The target was an archaeal Rieske (2Fe-2S) protein, from a family of iron-sulfur electron carriers. Its site consisted mostly of loops, with a few neighbouring strand residues, and the binder was an antibody Fv.

Target sequence: MPFVKIGKTSDVQNRKGRLFIVNGNRVAVFNVNGEFFAIDSRCPHHGIDLAGGYLNGKIVTCPGHGWEFDLETGENVILPVSVRKYNIKSEGGNLLLEI

Starting Fv: VH: EVQLVESGGGLVQPGGSLRLSCAASGFDFDEYYMNWVRQAPGKGLEWVSYISKSSSYIYYADSVKGRFTISRDNAKNSLYLQMNSLRAEDTAVYYCAREYFDLVLGTGHAHWGQGTLVTVSS VL: DIQLTQSPSSLSASVGDRVTITCQASQDNVLLLNWYQQKPGKAPKLLIYDISRLQTGVPSRFSGSGSGTDFTFTISSLQPEDIATYYCQQFSRYNLATFGGGTKVEIK

The two are predicted to dock like this:
Amino acid sequence: MPFVKIGKTSDVQNRKGRLFIVNGNRVAVFNVNGEFFAIDSRCPHHGIDLAGGYLNGKIVTCPGHGWEFDLETGENVILPVSVRKYNIKSEGGNLLLEI
Amino acid sequence: EVQLVESGGGLVQPGGSLRLSCAASGFDFDEYYMNWVRQAPGKGLEWVSYISKSSSYIYYADSVKGRFTISRDNAKNSLYLQMNSLRAEDTAVYYCAREYFDLVLGTGHAHWGQGTLVTVSS
Amino acid sequence: DIQLTQSPSSLSASVGDRVTITCQASQDNVLLLNWYQQKPGKAPKLLIYDISRLQTGVPSRFSGSGSGTDFTFTISSLQPEDIATYYCQQFSRYNLATFGGGTKVEIK
């Protein structure tokens, strides 16, 4: 699948997430000390935007009911559920998403 | 159709070892977390262990921690439980179970095998 | 481990009776709470997930409610085919996956 420029690395602050709409998909992008991760933004509990979740390292906590997701795999840490993980990279200050 | 078939149960002496297998078919095995749950004769359900899709998250009940090892081989659609240092209280039917909960999509799924009996007795 | 206490351990009721089973977590840290039905000699069957959501194909006489540490499973009108043992199950950060002790339901 092709990589698409979705924005700049400066669009996502360190230890924060930001929502991007890419080809109709809601993608949460996180900056963890200069390493970027991308997952489906829809929390499978109540659909709350994971981009606004609380980061602890590479784990994001949904602000709704505290469901926790691993940014490297899309897997919930406790519950048998996951979200789609996307491949993302940074090149020359640009964020590129494989989609 | 989803199928889970446990095997490897049997009679074993205390202190012995056994390896359980669960063969999965009818679904994309590598997309699901997998569980072992046991039930001693005439007793309730006891969760034993579960493993995430990628094996990045592995958890054990305190009663088996350090003695049992869960693993999976996604290329072979297989789940395993290595049981070491077996005790009489490990005697149970062992179930392989698939659970999945996506509440926005309205999907809660559970599918269990028929179980394999492990008897730990002198 | 943190206990998931299920009450009663057994009960006997008549066809048509309302049956109530309770499940109490020792801490308010439950991330997901489910109810299973197990008939003799069979593997458990999921009836209710996330406290109150009925699994596809489960009759509407089954329901669940609760929050925090206290959860309730109800059969509004007991039927002969409801003879089974019922289990609550929780997922939580510290207890991981835990079953209650079960409630055996019989027809008198």

Numbering runs sequentially along each chain, and residues without a heavy-chain or light-chain label are the target's. Initially, both chains gathered around the loop from Glu75 to Ser82, while CDR-H3 also reached Arg42 to His46. All structures, and all verdicts on whether a mutation helped, hurt or left binding unchanged, came from computation rather than experiment.

## Variant 1

Heavy-chain Y50I replaced a CDR-H2 tyrosine that lay against Ile78 and hydrogen-bonded to its backbone. The variant ranked better and became the running best. Isoleucine only grazed Ile78 and Pro80, but light-chain Leu96 now packed against Ile78, which may have compensated for the lost bond.

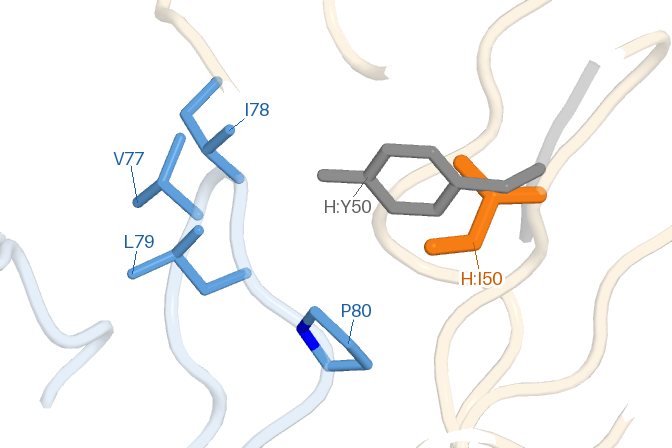
Heavy-chain Y50I is shown beside Val77 to Pro80, with the old side chain gray, the new one orange and target residues blue. The close-ups each come from a single predicted structure, whose polar contacts are dashed; the text counts only contacts that most of the models share.

## Variant 2

Light-chain L96A shortened the CDR-L3 leucine that had just met Ile78. Predicted binding was about the same, and the leucine stayed. Alanine hardly reached Ile78 and light-chain Leu31 lost its contact there, but heavy-chain Tyr59 gained one, perhaps offsetting the losses.

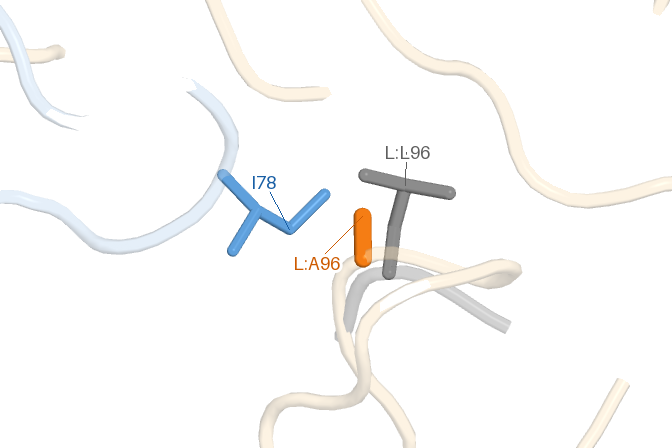
Light-chain L96A is shown beside Ile78.

## Variant 3

Heavy-chain Y33W/L103D came with light-chain F91L. The CDR-H1 tyrosine had bonded to the Asn76 and Val81 backbones and covered Leu79 to Val81. The leucine had touched His45 and Trp67, its backbone bonded to Pro44, and the phenylalanine had rested on Leu79 and Pro80.

This variant ranked far worse and could not be placed reliably on the target. Crowding or a poorly accommodated charge was plausible, but no single cause was isolated.

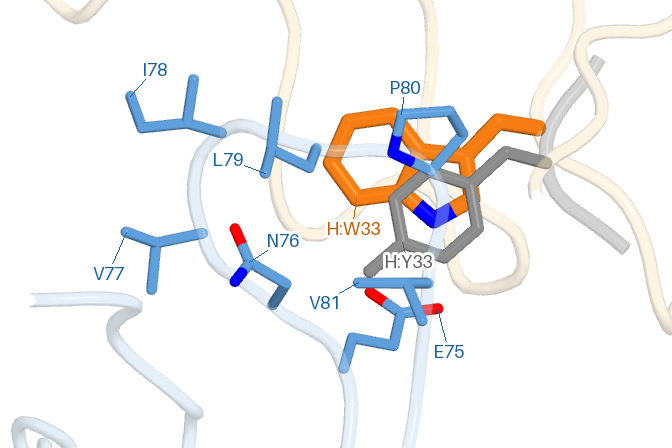
Heavy-chain Y33W is shown with Glu75 to Val81.

## Variant 4

Heavy-chain Y33S exchanged the ring covering Leu79 to Val81 for a small polar side chain. It underperformed in silico. Serine touched only Pro80, while heavy-chain Lys53 lost its bond to Ser82 and light-chain Leu31 left Ile78. Serine was probably too short to support this loop.

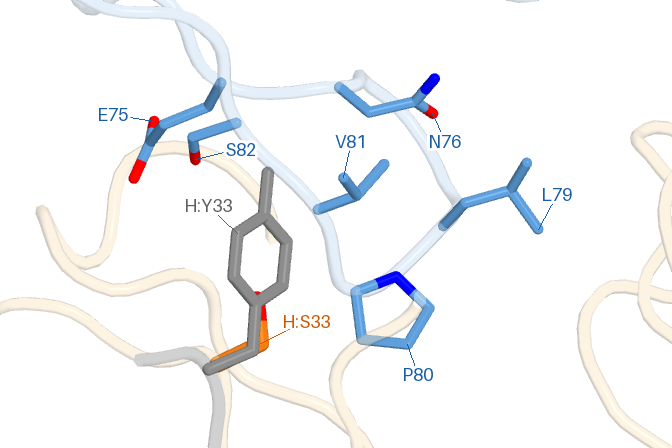
Heavy-chain Y33S is shown near Asn76 and Leu79 to Ser82.

## Variant 5

Heavy-chain V104R altered a CDR-H3 valine that touched Arg42, Pro44 and His46 and shared a backbone hydrogen bond with Pro44. The ranking held level, so valine remained. Arginine formed a salt bridge with Asp40 and added bonds to the Arg42 and His45 backbones. However, its charge lay near Arg42, whose salt bridge to heavy-chain Asp102 disappeared, so gains and losses may have cancelled.

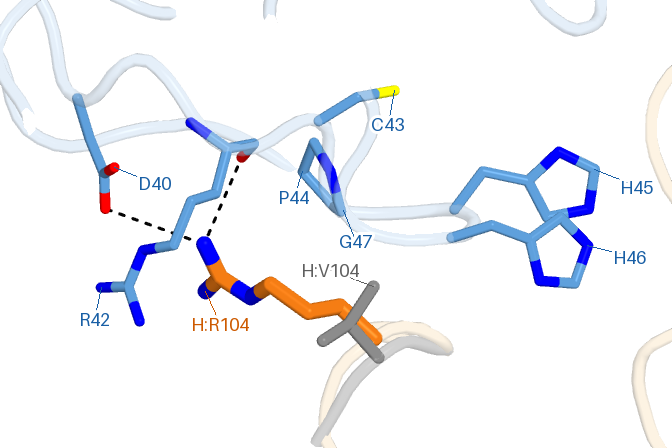
Heavy-chain V104R is shown with Asp40 and Arg42 to Gly47.

## Variant 6

Heavy-chain Y33G removed the side chain that bonded to Asn76 and Val81. The variant was predicted to bind more weakly. Glycine made no lasting contact, and heavy-chain Lys53, Tyr57 and Asp102 lost contacts with Ser82, Glu75 and Pro44, respectively. The ring may therefore have helped seat the wider interface.

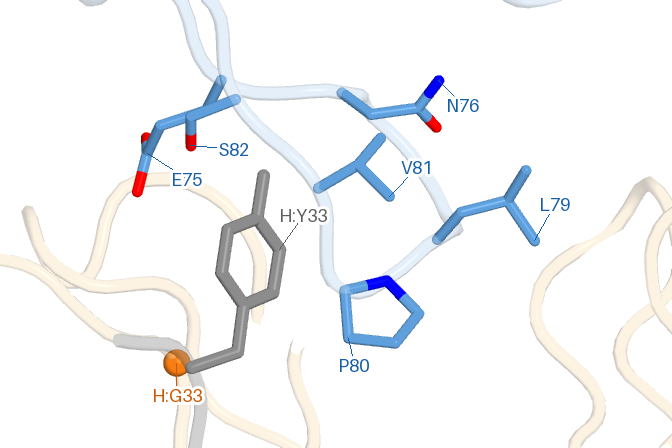
Heavy-chain Y33G is shown near Glu75, Asn76 and Leu79 to Ser82.

## Variant 7

Heavy-chain K53P/E99V/V104L changed the lysine bonded to Glu75 and Ser82, the glutamate against Pro80 and the valine on Pro44. It ranked about the same and was not kept. Proline touched Glu75 without the lysine's bonds, the new valine scarcely met Pro80, and leucine added Cys43. Heavy-chain Asp102 lost Arg42 and Pro44, possibly balanced by new bonds from heavy-chain Tyr33 and light-chain Arg93 to the Leu79 and Gly66 backbones.

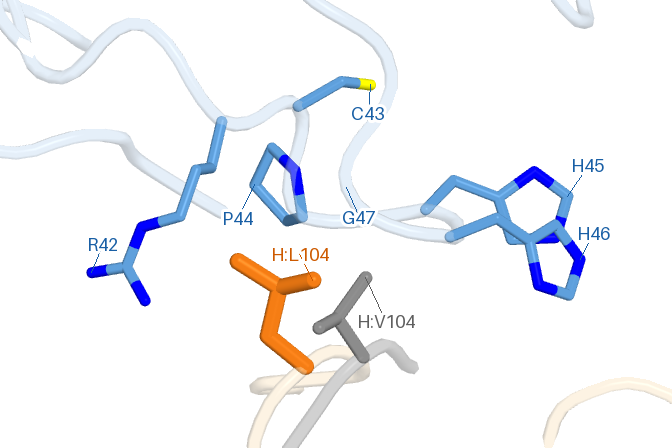
Heavy-chain V104L is shown with Arg42 to Gly47.

## Variant 8

Heavy-chain V104F joined light-chain F91Y/S92N, replacing the valine on Pro44, the phenylalanine on Leu79 and Pro80, and a serine that skimmed Ile78. The combination outperformed the running best in silico and was carried forward. Heavy-chain Phe104 kept valine's contacts, reached Gly47 and added a backbone bond to His45, while the light-chain replacements touched what their predecessors had. Fuller coverage of that loop was a plausible reason, though the mutations were not separated.

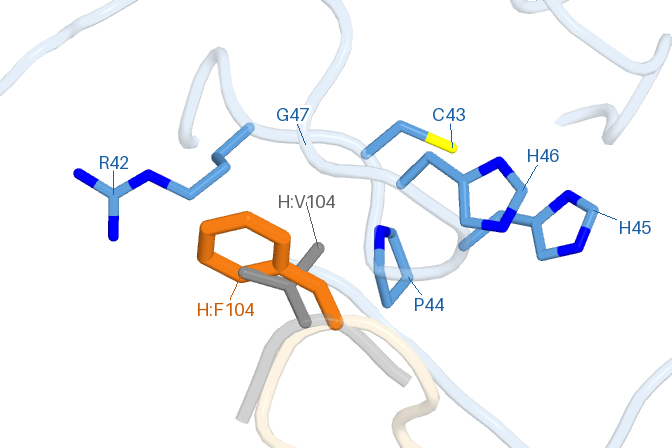
Heavy-chain V104F is shown with Arg42 to Gly47.

## Variant 9

Heavy-chain S52N/K53Q came with light-chain N92L. Serine and lysine had hydrogen-bonded to Glu75, lysine also to Ser82, and asparagine had brushed Ile78. A much weaker binder was expected. No dependable pose emerged, so disruption of the bonds around Glu75 remained a guess.

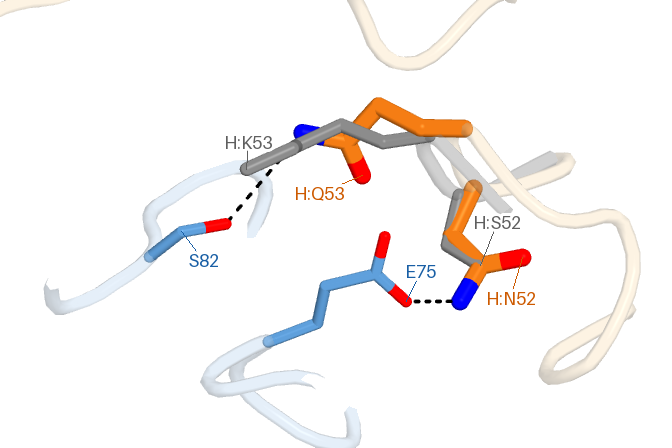
Heavy-chain S52N/K53Q is shown with Glu75 and Ser82.

## Variant 10

Heavy-chain Y33H/S54N and light-chain L31Y replaced the tyrosine over Pro80, a serine bonded to Glu75 and a leucine on Leu79. The variant was far inferior by the score. Its placement was too uncertain for contacts to explain why.

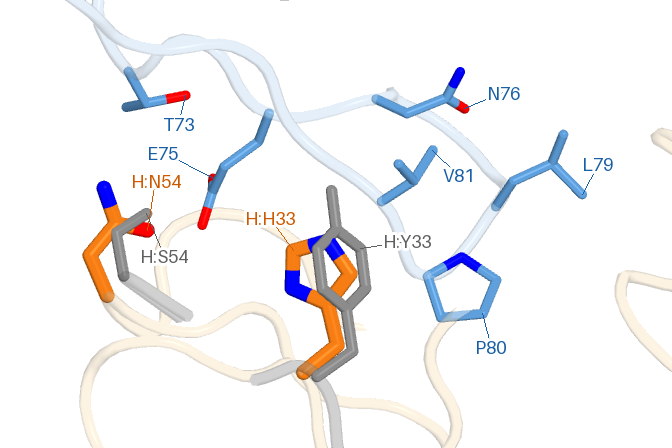
Heavy-chain Y33H/S54N is overlaid on the earlier design's pose, near Thr73, Glu75, Asn76 and Leu79 to Val81.

## Variant 11

Light-chain L96H replaced a leucine that by now only grazed Ile78. Predicted binding was essentially unchanged, and the mutation was set aside. Histidine made equally little contact, and the loss of a backbone bond between heavy-chain Phe101 and Pro80 carried no evident cost.

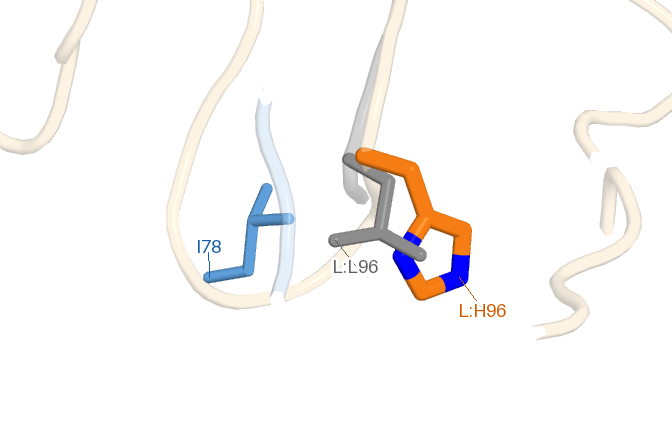
Light-chain L96H is shown beside Ile78.

## Variant 12

Heavy-chain Y33F/I50Y was combined with light-chain L96H. The tyrosine had bonded to the Asn76 and Val81 backbones, whereas isoleucine and leucine had only skirted Ile78. Predicted to bind more tightly, this variant became the running best.

Heavy-chain Phe33 gave up those bonds and packed against Glu75 and Pro80 to Ser82, while heavy-chain Tyr57 left Glu75. The restored heavy-chain Tyr50 touched Pro80 and bonded to the Ile78 and Leu79 backbones. Light-chain His96 now lay against Ile78 and bonded to its backbone. Since histidine alone had been neutral, and isoleucine had earlier beaten tyrosine, these residues' value probably depended on their neighbours.

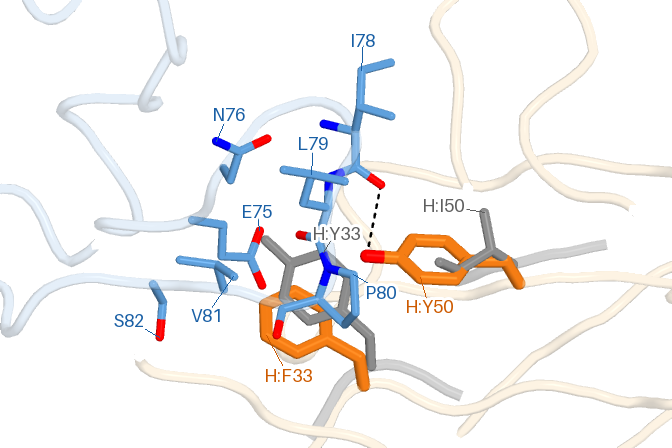
Heavy-chain Y33F/I50Y is shown with Glu75, Asn76 and Ile78 to Ser82.

## Variant 13

Heavy-chain Y59H/E99D/Y100H changed tyrosines bonded to the Val77 and Ser82 backbones, plus the glutamate on Pro80. It underperformed badly in silico. Aspartate still met Pro80, but both histidines made only glancing contact, and heavy-chain Tyr50 came off Pro80. Histidine was probably too short to reproduce the tyrosines' bonds, although the blame could not be apportioned.

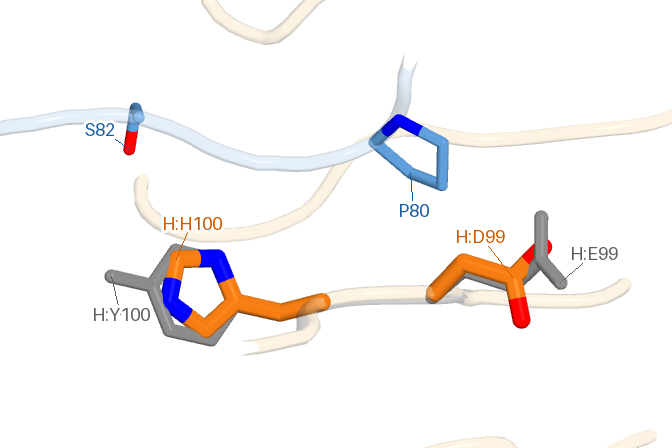
Heavy-chain E99D/Y100H is shown with Pro80 and Ser82.

## Variant 14

Heavy-chain Y50T/Y57S/F104M removed rings that contacted, respectively, Ile78 to Pro80, Asp70 and Val77, and the Pro44 loop. Binding was predicted to be far weaker. Threonine had no stable contact, serine hardly reached Val77, and methionine lost His45 and His46. Heavy-chain Phe33 traded Val81 and Ser82 for Leu79, and the Arg42 salt bridge broke. The combined losses apparently outweighed a new bond from heavy-chain Ser56 to Glu75.

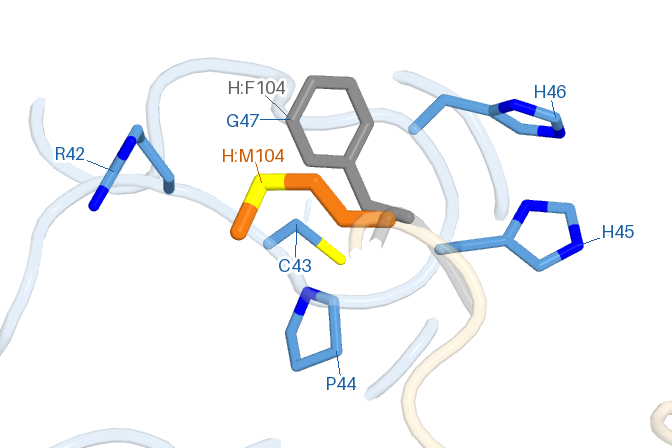
Heavy-chain F104M is shown with Arg42 to Gly47.

## Variant 15

Heavy-chain F33E/Y50F and light-chain R93E altered the rings against Pro80 and an arginine that touched Ile78 and formed a salt bridge with Glu68. The result ranked far worse. Both heavy-chain replacements touched only Pro80, and light-chain Glu93 faced the like charge of Glu68. Repulsion and lost packing probably contributed, even though heavy-chain Tyr100 gained Val81.

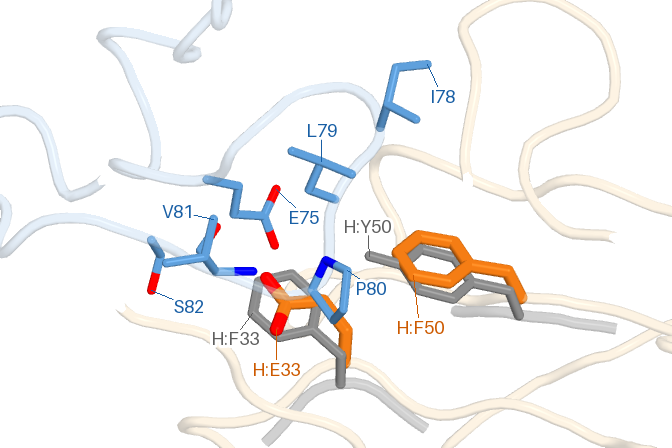
Heavy-chain F33E/Y50F is shown with Glu75 and Ile78 to Ser82.

## Variant 16

Heavy-chain S56P replaced a serine that lightly touched Thr73 and Glu75. It was inferior by the score. Proline still brushed Glu75, so contacts explained little; its rigid backbone may have strained CDR-H2.

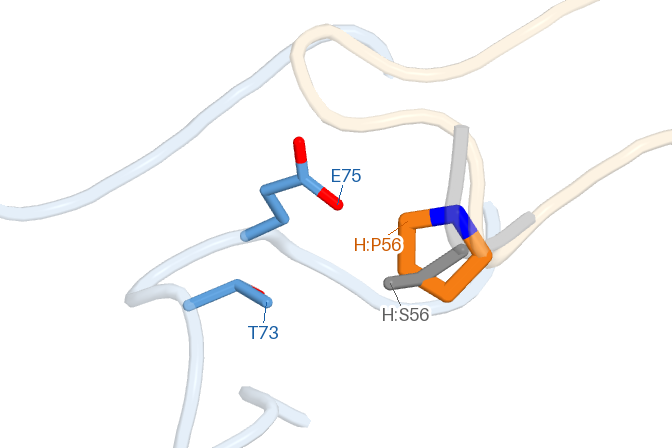
Heavy-chain S56P is shown with Thr73 and Glu75.

## Variant 17

Heavy-chain Y50F removed the hydroxyl that bonded to the Ile78 and Leu79 backbones. It performed comparably in silico, and tyrosine was retained. Phenylalanine kept the Pro80 contact, suggesting that the bonds added little, perhaps because polar groups must shed water to form them. This mutation alone was thus unlikely to explain variant 15.

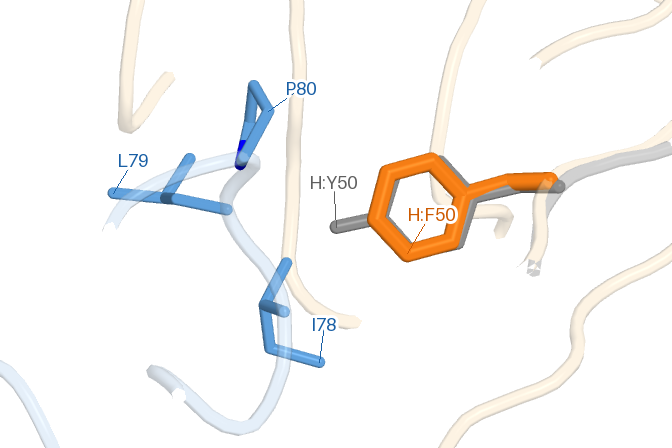
Heavy-chain Y50F is shown with Ile78 to Pro80.

## Variant 18

Heavy-chain F33W enlarged the ring lying against Glu75 and Pro80 to Ser82. The variant was expected to be a far weaker binder. Tryptophan kept those contacts and added Leu79, so lost contact was no explanation. Its bulk may have fitted poorly, consistent with variant 3.

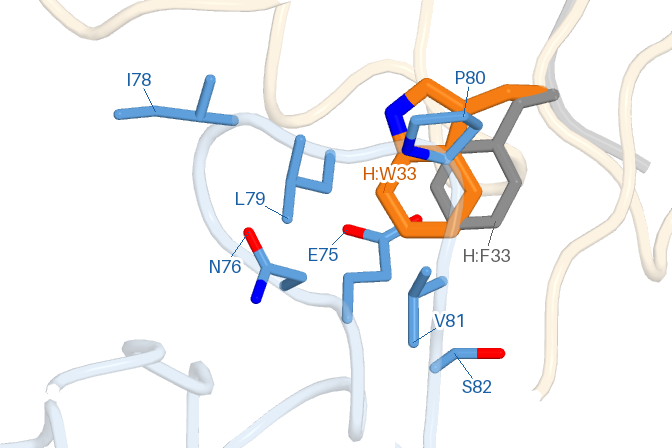
Heavy-chain F33W is shown with Glu75, Asn76 and Ile78 to Ser82.

## The resulting design

Variant 12 was the overall best, ranking far better than the start, with a confidently predicted interface. It carried heavy-chain Y33F/V104F and light-chain F91Y/S92N/L96H.

Final Fv: VH: EVQLVESGGGLVQPGGSLRLSCAASGFDFDEYFMNWVRQAPGKGLEWVSYISKSSSYIYYADSVKGRFTISRDNAKNSLYLQMNSLRAEDTAVYYCAREYFDLFLGTGHAHWGQGTLVTVSS VL: DIQLTQSPSSLSASVGDRVTITCQASQDNVLLLNWYQQKPGKAPKLLIYDISRLQTGVPSRFSGSGSGTDFTFTISSLQPEDIATYYCQQYNRYNHATFGGGTKVEIK

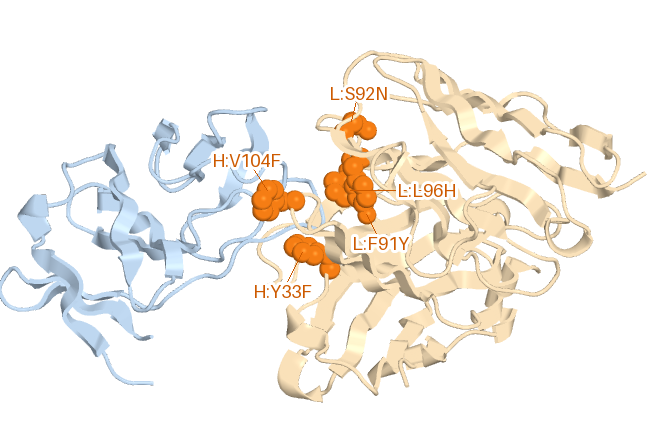
The whole final complex is shown with the target pale blue, the binder pale orange and side chains that differ from the start as orange spheres.

The predictions favored aromatic packing around Ile78 to Ser82. The clearest preference was for a six-membered ring at heavy-chain position 33, where serine, glycine and especially tryptophan each ranked worse. In the final setting, heavy-chain position 50 accepted tyrosine or phenylalanine, while light-chain Tyr91 and His96 lined the same loop. Heavy-chain position 104 tolerated several side chains against the Pro44 loop, with phenylalanine in the best design.

Less directly, combined mutations favored keeping the hydrogen bonds from heavy-chain Ser52, Lys53 and Ser54 to Glu75, the long reach of heavy-chain Tyr57, Tyr59 and Tyr100, and a positive light-chain residue 93 opposite Glu68. The predictions argued against proline at heavy-chain position 56, removing several interface rings at once, and introducing acidic side chains at heavy-chain position 33 or beside Glu68.